Q: The target is a bacterial PIN domain-containing protein.

Target sequence: MLDTSTLVSAALRPDSIPYQALHAALRYCEVCASQETLAELKKVMGRAKFRAYLSDELRREFVAMVEGHVRLYPVRDEECFADHPACRDPKDNQFLALAYAAEADAVVSSDEDLLVLDPWGEVRILGSAAFLEALQQR

Starting binder sequence: RRRRMKVLLVGPDGGDNILSSFIWFFQFFVVAIRRRARKSADKERVKELARRFRRAFEAFLRAAQ

This is the structural model for those sequences.
């Protein structure tokens, strides 16, 4: 029987659907971020479990890598929730506010609390496989 | 001619599924580093960074069992 690390390592293959979605997004799309979503990423990277395995230097390099591959949009307020539903998990509302501010076409996520909101106005909320299908249909 | 799609990539929550979060970070890193390494004048630094990240990820996987 394969252990957990072997099974997870297999999921990192370049032909996996999540890998393909990330590659397609970074190669063929404009990937959007805000100061708030970048701050959340930094907060997650700073949790003890990640610090146990990633040095401060590696975490800084990862953040720099993300910043070099995204376009920043200002998000001034959350007025979008006057006309659009908010996410059940409040931490995810920053992604919806960004999608509204940037006039994004899609949010790519595996989070069920976000996925159930699809379609969110003009914004699609898609898992990796559905995102790849949508990109191919363009 | 046709404008590129604007997309958001929702990364890991971190709190509820630490394994999924680490996998996502590594996948993102691998994709991004390969794109950067194609043009980088400091390819050896980029390769070393990738090796350090891989080692950290492998250590995490062993601990997660």
């Amino acid at each position: 029987m394969l252990d957990t690390s072997t099974l997870v390592s297999a999921a990192l293959r370049p032909d996996s659907i999540p890998y393909q979605a990330l590659h397609a997004a970074l190669r063929y799309c404009e990937v959007c971020a805000s100061q708030e979503t970048l701050a959340e990423l930094k907060k997650v990277m700073g949790r003890a479990k990640f610090r146990a395995y990633l040095s401060d230097e590696l975490r800084r390099e990862f953040v720099a890598m993300v910043e070099g591959h995204v376009r920043l949009y200002p998000v001034r307020d959350e007025e979008c929730f006057a006309d659009h539903p908010a996410c059940r998990d409040p931490k995810d509302n920053q992604f919806l506010a960004l999608a509204y501010a940037a006039e994004a076409d899609a949010v790519v996520s595996s989070d069920e609390d976000l996925l159930v909101l699809d379609p969110w106005g003009e914004v699609r909320i898609l898992g990796s496989a559905a995102f790849l299908e949508a990109l191919q249909q363009r | 001619r046709r404008r590129r799609m604007k997309v958001l990539l929702v990364g890991p929550d971190g709190g509820d599924n630490i394994l999924s979060s680490f996998i996502w970070f590594f996948q993102f890193f691998v994709v991004a580093i390969r794109r950067r390494a194609r043009k980088s004048a400091d390819k050896e630094r980029v390769k070393e960074l990738a090796r350090r990240f891989r080692r950290a990820f492998e250590a995490f996987l062993r601990a997660a069992q």

A: All structures here, and all judgements of whether a mutation raises, lowers or preserves binding, are computed rather than measured.

Q: What is your best estimate for a binder variant with S to D at position 21, F to D at position 28 and A to D at position 56?

A: Binding weakens, by this estimate, so the starting design remains the parent sequence. The binder shifts pose, and its first helix loses the hold of F28 on target L26, F62 and V66. Binder D21 trades target F50 for a hydrogen bond to S110, and D56 meets target L12. Charge probably suits these nonpolar surfaces poorly.

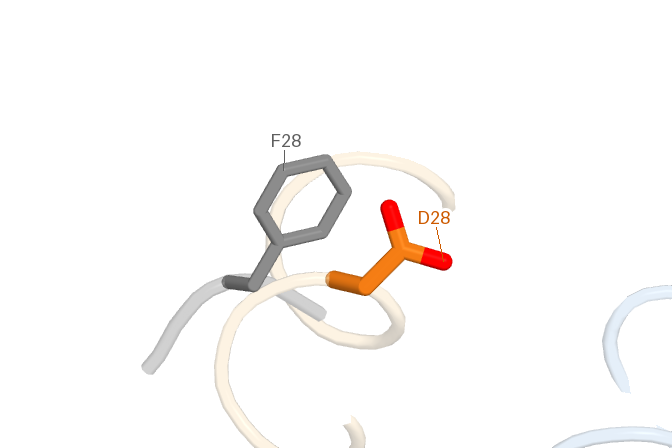
F to D at binder position 28, with the old binder laid onto the new pose and no target residue near enough to draw; close-ups show old side chains gray, new ones orange and target residues blue. These views use one predicted model apiece and draw its polar contacts as dashes; only those that persist from model to model count as bonds in the text.

Q: Predict the outcome of R to Q at position 2, F to W at position 26 and R to S at position 35.

A: Complex formation is predicted to be disfavoured. Binder W26 still meets target L12 and position 2 had little contact to lose, but S35 gives up target L26 and R27. Binder Q27 also loses its hydrogen bond to the backbone of target A11. No single mutation can be blamed.

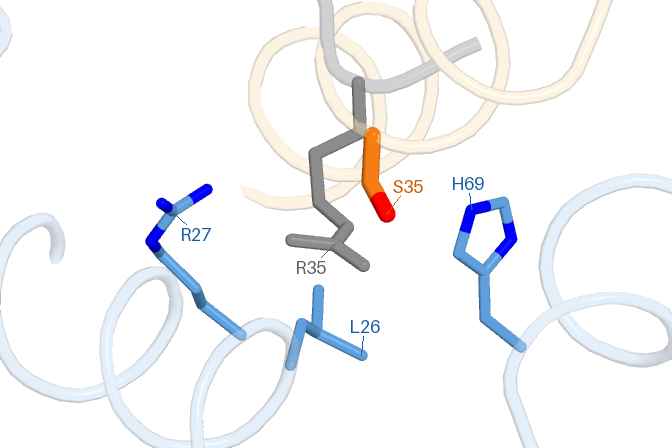
R to S at binder position 35, with target L26, R27 and H69.

Q: Should I expect L to V at position 19 and F to A at position 60 to boost binding?

A: No, expect essentially no change, and the parent sequence stays. Binder V19 no longer reaches target V8, while A60, in the second helix, still touches target Y53. Neither larger side chain seems essential.

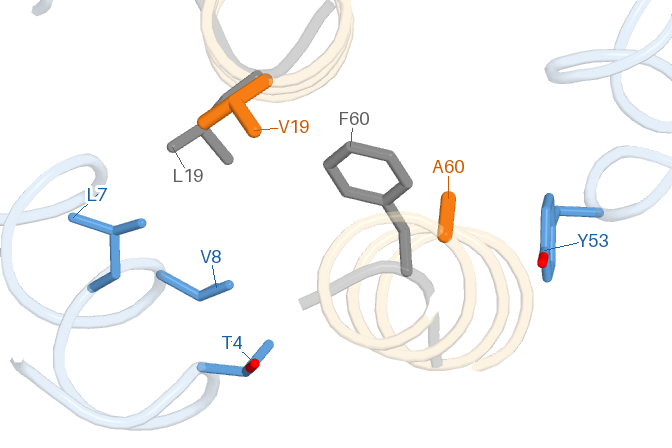
F to A at binder position 60 and L to V at 19, with target T4, L7, V8 and Y53.

Q: Do L to M at position 8, Q to V at position 27 and F to V at position 60 improve or worsen predicted binding?

A: They worsen it greatly, in the prediction. On the binder's strand, M8 keeps its backbone hydrogen bonds and most of its nonpolar pocket, but loses target C32. Binder V27 loses the side-chain hydrogen bond to target A11, which valine cannot make, and V60 moves from target Y53 to F50. Their separate effects are unresolved.

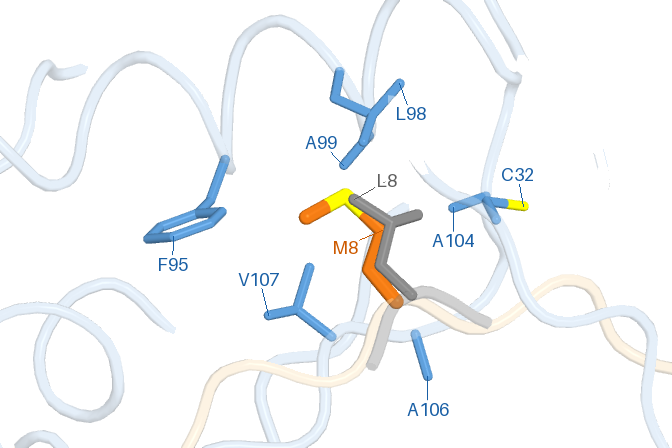
L to M at binder position 8, with target C32, F95, L98, A99 and V107.

Q: Would you keep or drop a variant with K to L at position 6, L to F at position 8 and L to M at position 19?

A: Drop it; predicted binding suffers badly, and the binder cannot be placed reliably. In the parent sequence, K6 and L8 pair through their backbones with the target strand around A106, and K6 also hydrogen-bonds to the backbone of target A102. Losing lysine or crowding the pocket with phenylalanine may disrupt this, but that is conjecture.

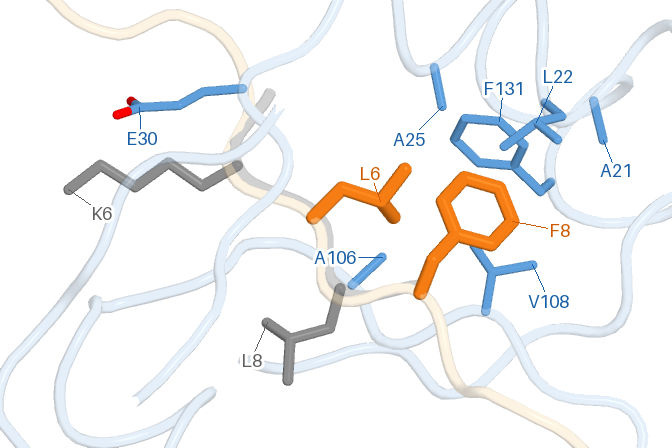
K to L at binder position 6 and L to F at 8, with target residues including E30, A106 and V108.

Q: With A to L at position 32 and A to S at position 56, would predicted binding be weaker or stronger?

A: Stronger, most likely, and this becomes the parent sequence. Binder A32 reached only target M65 and H69; leucine adds L26, F62 and V66, plausibly filling out that hydrophobic patch. Binder S56 turns a glancing contact into a hydrogen bond with the backbone of target Y53. Either or both could explain the gain.

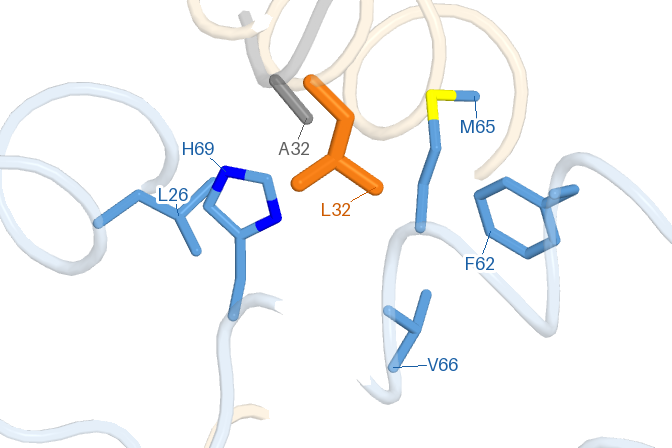
A to L at binder position 32, with target L26, F62, M65, V66 and H69.

Q: How do you estimate R to Q at position 1, G to E at position 14 and F to A at position 29 affect binding?

A: They strengthen it, by this estimate, and all are carried forward. In a binder loop, E14 replaces glycine's backbone hydrogen bond with salt bridges to target R47 and K49, an appealing explanation though not an isolated one. Binder A29 keeps target F62 but releases M65, and position 1 has no lasting contact either way.

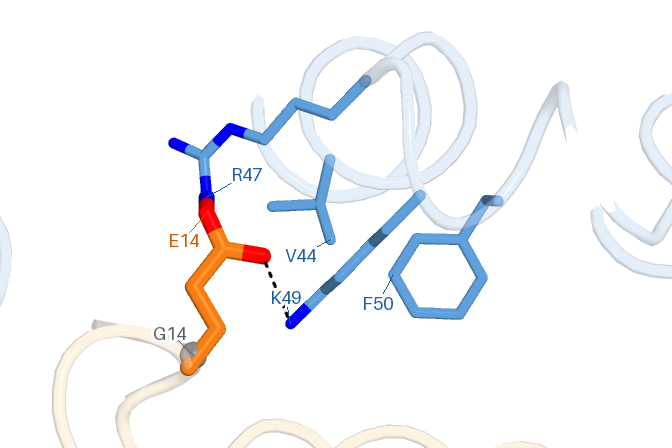
G to E at binder position 14, with target V44, R47, K49 and F50.

Q: What happens to complex formation with F to G at position 26 and F to A at position 57?

A: It is predicted to be strongly disfavoured. Both binder rings lay against target V8, and F26 also covered L12. Now G26 only grazes L12 and A57 loses contact. This probably uncovers a nonpolar surface, and glycine may also loosen the helix.

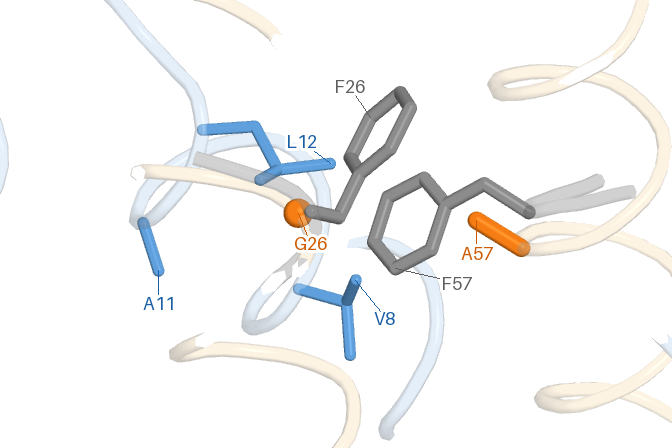
F to G at binder position 26 and F to A at 57, with target V8, A11 and L12.

Q: Is a boost likely from L to I at position 8, V to A at position 31 and R to K at position 52?

A: No, expect about the same binding, so the parent sequence stands. Binder I8 keeps the strand pairing and swaps target C32 for A104, suggesting that losing C32 did not by itself sink the methionine variant. Binder K52 preserves the salt bridge to target E57. Binder A31 keeps target H23 but drops Y19, L22 and L26, at little apparent cost.

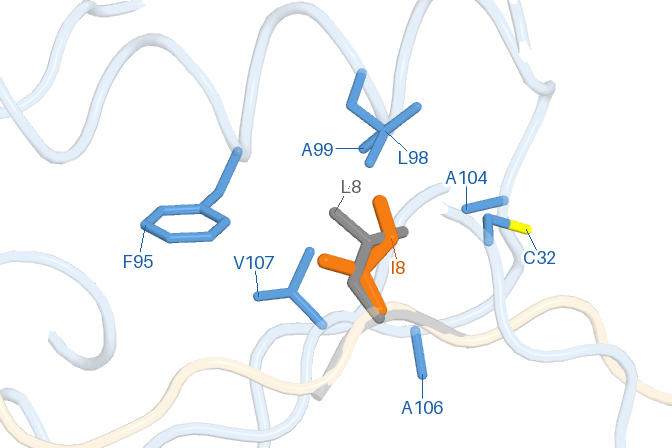
L to I at binder position 8, with target C32, F95, L98, A99, A104 and V107.

Q: Can you tell me whether R to D at position 3, S to F at position 56 and E to Q at position 58 help or hurt?

A: They are predicted to hurt severely. Binder D3 loses the salt bridge to target D105 and now shares its charge. Binder F56 lies against target Y53 and L54 but cannot make serine's hydrogen bond, and Q58 leaves target T4. Binder F25 also slips from target L41 and V44, so several causes are possible.

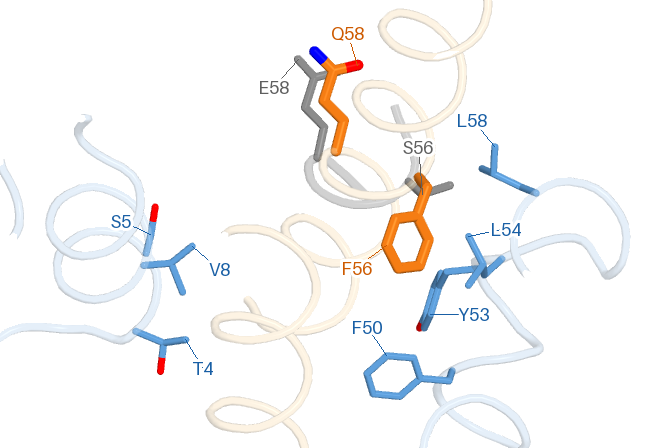
S to F at binder position 56 and E to Q at 58, with target T4, Y53 and L54.

Q: Keep or drop F to L at position 53 with R to K at position 54?

A: Drop it; modelled binding suffers. Binder F53 nestled against target L54, L58 and F62, whereas leucine only skims the target leucines and misses F62. Binder K54 loses arginine's contact with target V8. Both changes seem chemically mild, but the shorter side chains apparently lack the reach.

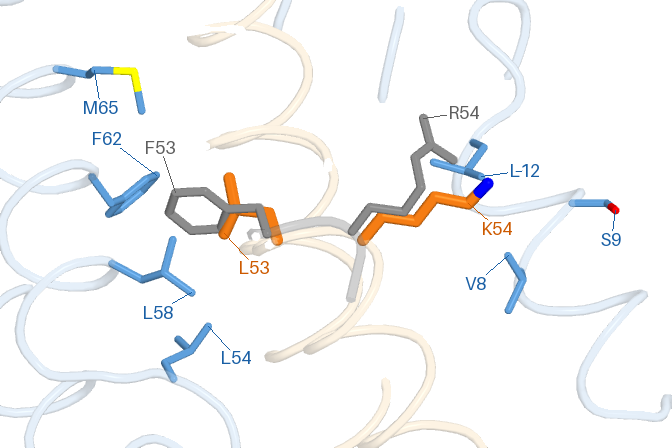
F to L at binder position 53 and R to K at 54, with target V8, L54, L58 and F62.

Q: Is the variant with V to F at position 30 and L to E at position 61 predicted to bind more weakly or more strongly than the parent sequence?

A: Probably neither; the two are predicted to be roughly equal, so the mutations are not adopted. Binder F30 touches target L12 just as valine did. Binder E61 gains hydrogen bonds to target S5 and S9, but these may only repay the cost of pulling a charge from water, or offset losses such as binder F26 leaving target L12.

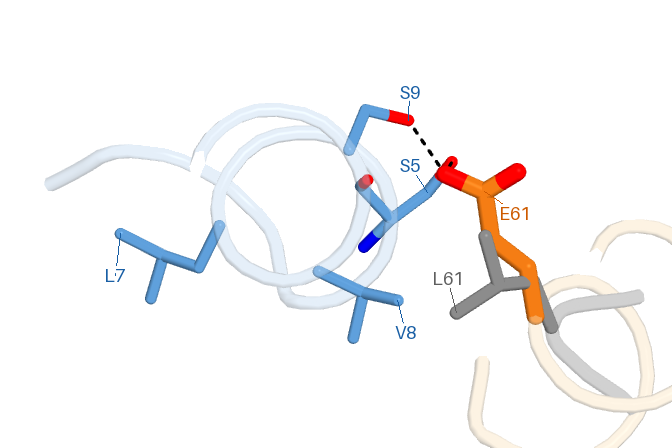
L to E at binder position 61, with target S5, L7, V8 and S9.

Q: Your best estimate for P to S at position 12, F to P at position 28 and R to K at position 62?

A: Binding weakens greatly, by this estimate, and the pose changes. Binder P28 loses the ring's contacts with target L22, L26, F62 and V66, and proline mid-helix probably distorts the backbone. Binder S12 picks up target D111, and position 62 had only a faint contact to lose.

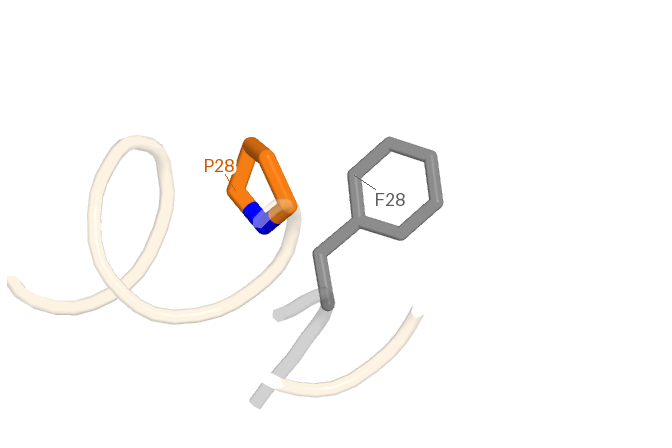
F to P at binder position 28, with the old binder laid onto the new pose and no target residue near enough to draw.

Q: Predict the effect of L to M at position 8 and F to E at position 28.

A: Complex formation is predicted to be heavily disfavoured, again in a different pose. Binder M8 keeps the strand pairing but loses target C32 and A99, while E28 finds no stable partner. Every replacement of binder F28 accompanies a changed pose, suggesting that it anchors the helix, though methionine may share the blame.

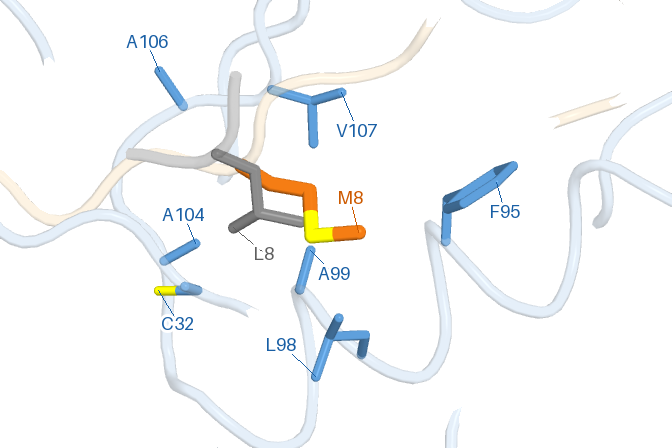
L to M at binder position 8, with target C32, F95, L98, A99 and V107.

Q: Should I expect M to P at position 5 and L to I at position 8 to boost binding?

A: No, expect it to stay about level, leaving the parent sequence in place. Binder P5, in the loop before the strand, retains the backbone hydrogen bond with target E30 and trades F131 for C29. Binder I8 again sits among target F95, L98, A99 and V107, so isoleucine looks tolerated.

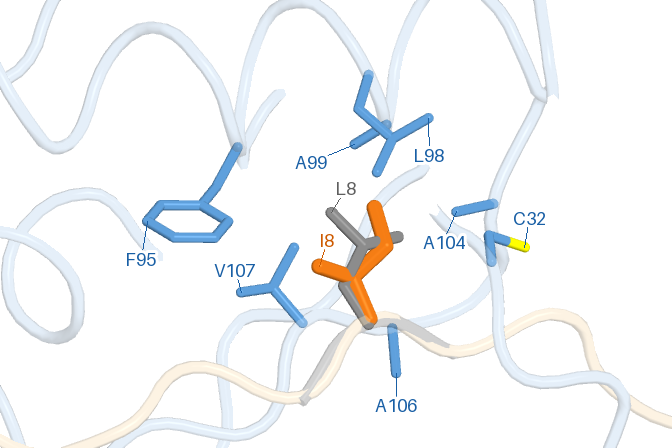
L to I at binder position 8, with target F95, L98, A99, A104 and V107.

Q: Are R to Y at position 3, R to F at position 35 and L to F at position 61 predicted to improve or worsen binding?

A: Neither; the prediction looks neutral, and none is retained. Binder Y3 forfeits the salt bridge to target D105. Binder F35 keeps target L26 and R27, adds H23 and H69, and removes a positive charge beside R27, while F61 settles against target V8. Gains and losses may cancel, or each may matter little.

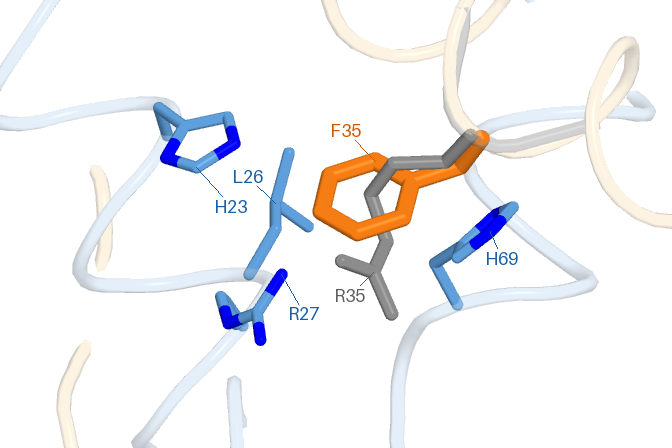
R to F at binder position 35, with target H23, L26, R27 and H69.

Q: Would you keep I to P at position 18, S to A at position 20 and V to M at position 30?

A: Keep them; predicted binding improves, giving a new parent sequence. The contacts don't explain why: binder P18 still meets target K49, M30 still meets target L12, and A20 makes no steady contact. Proline near a helix's start and alanine within it may stabilise the binder's own shape.

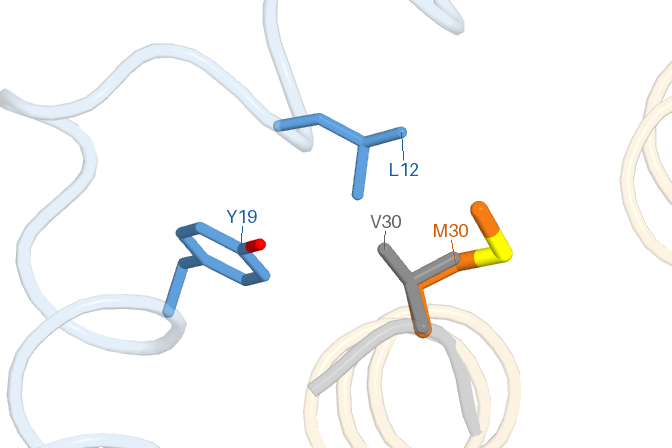
V to M at binder position 30, with target L12 and Y19.

Q: Is predicted binding weaker or stronger with P to S at position 18, L to N at position 49 and A to V at position 59?

A: Weaker, most likely. Binder S18 and N49 barely reach target K49 and E61, respectively, while V59 keeps target Y53. The salt bridge from binder D13 to target K91 also disappears. The small polar replacements may cover the target's long side chains less well.

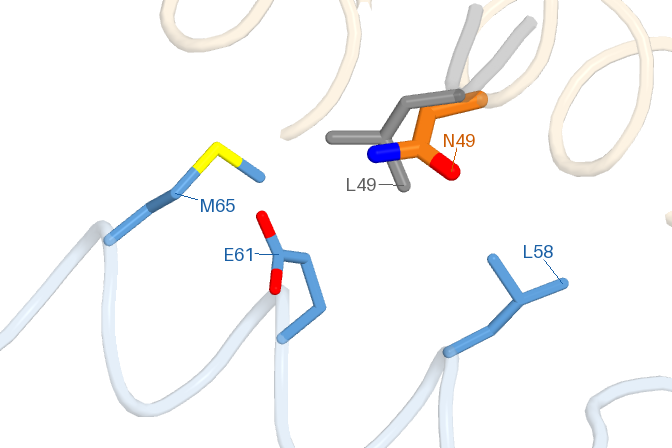
L to N at binder position 49, with target L58, E61 and M65.

Q: Which design is best overall?

A: The variant that introduced P18, A20 and M30, which also carries Q1, E14, A29, L32 and S56. It is predicted to bind far better than the starting design, with a confidently modelled interface.

Its sequence is: QRRRMKVLLVGPDEGDNPLASFIWFFQFAMVLIRRRARKSADKERVKELARRFRRSFEAFLRAAQ

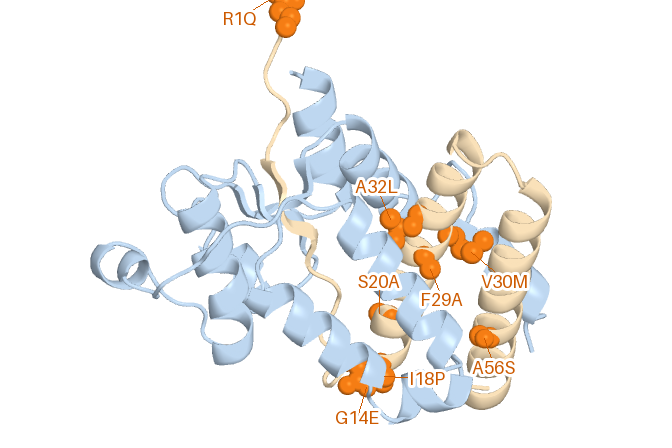
The whole final complex, with the target pale blue, the binder pale orange and side chains that differ from the start as orange spheres.

Q: What does this target want from a binder?

A: The predictions favour a strand at binder positions 6 to 10 that pairs with the target's strands, with leucine or isoleucine at 8 in the pocket around target F95 and L98.

They also favour large nonpolar side chains on the helices: binder F28 and L32 against target L26, F62 and V66, F26 and F57 over target V8, and F53 against target L54, L58 and F62. Binder F22 and F25 sit against target F50, though neither is varied.

Around that core, the favoured variants carry an acid at binder position 14 facing target R47, a small hydrogen-bond donor at 56 for the backbone of target Y53, and proline at 18. Binder positions 30, 31 and 61 appear more forgiving.

The predictions argue against charge or proline at binder position 28, methionine or phenylalanine at 8, and shrinking the rings at 26, 53 and 57. Because the mutations come in groups, each single-position preference remains an inference.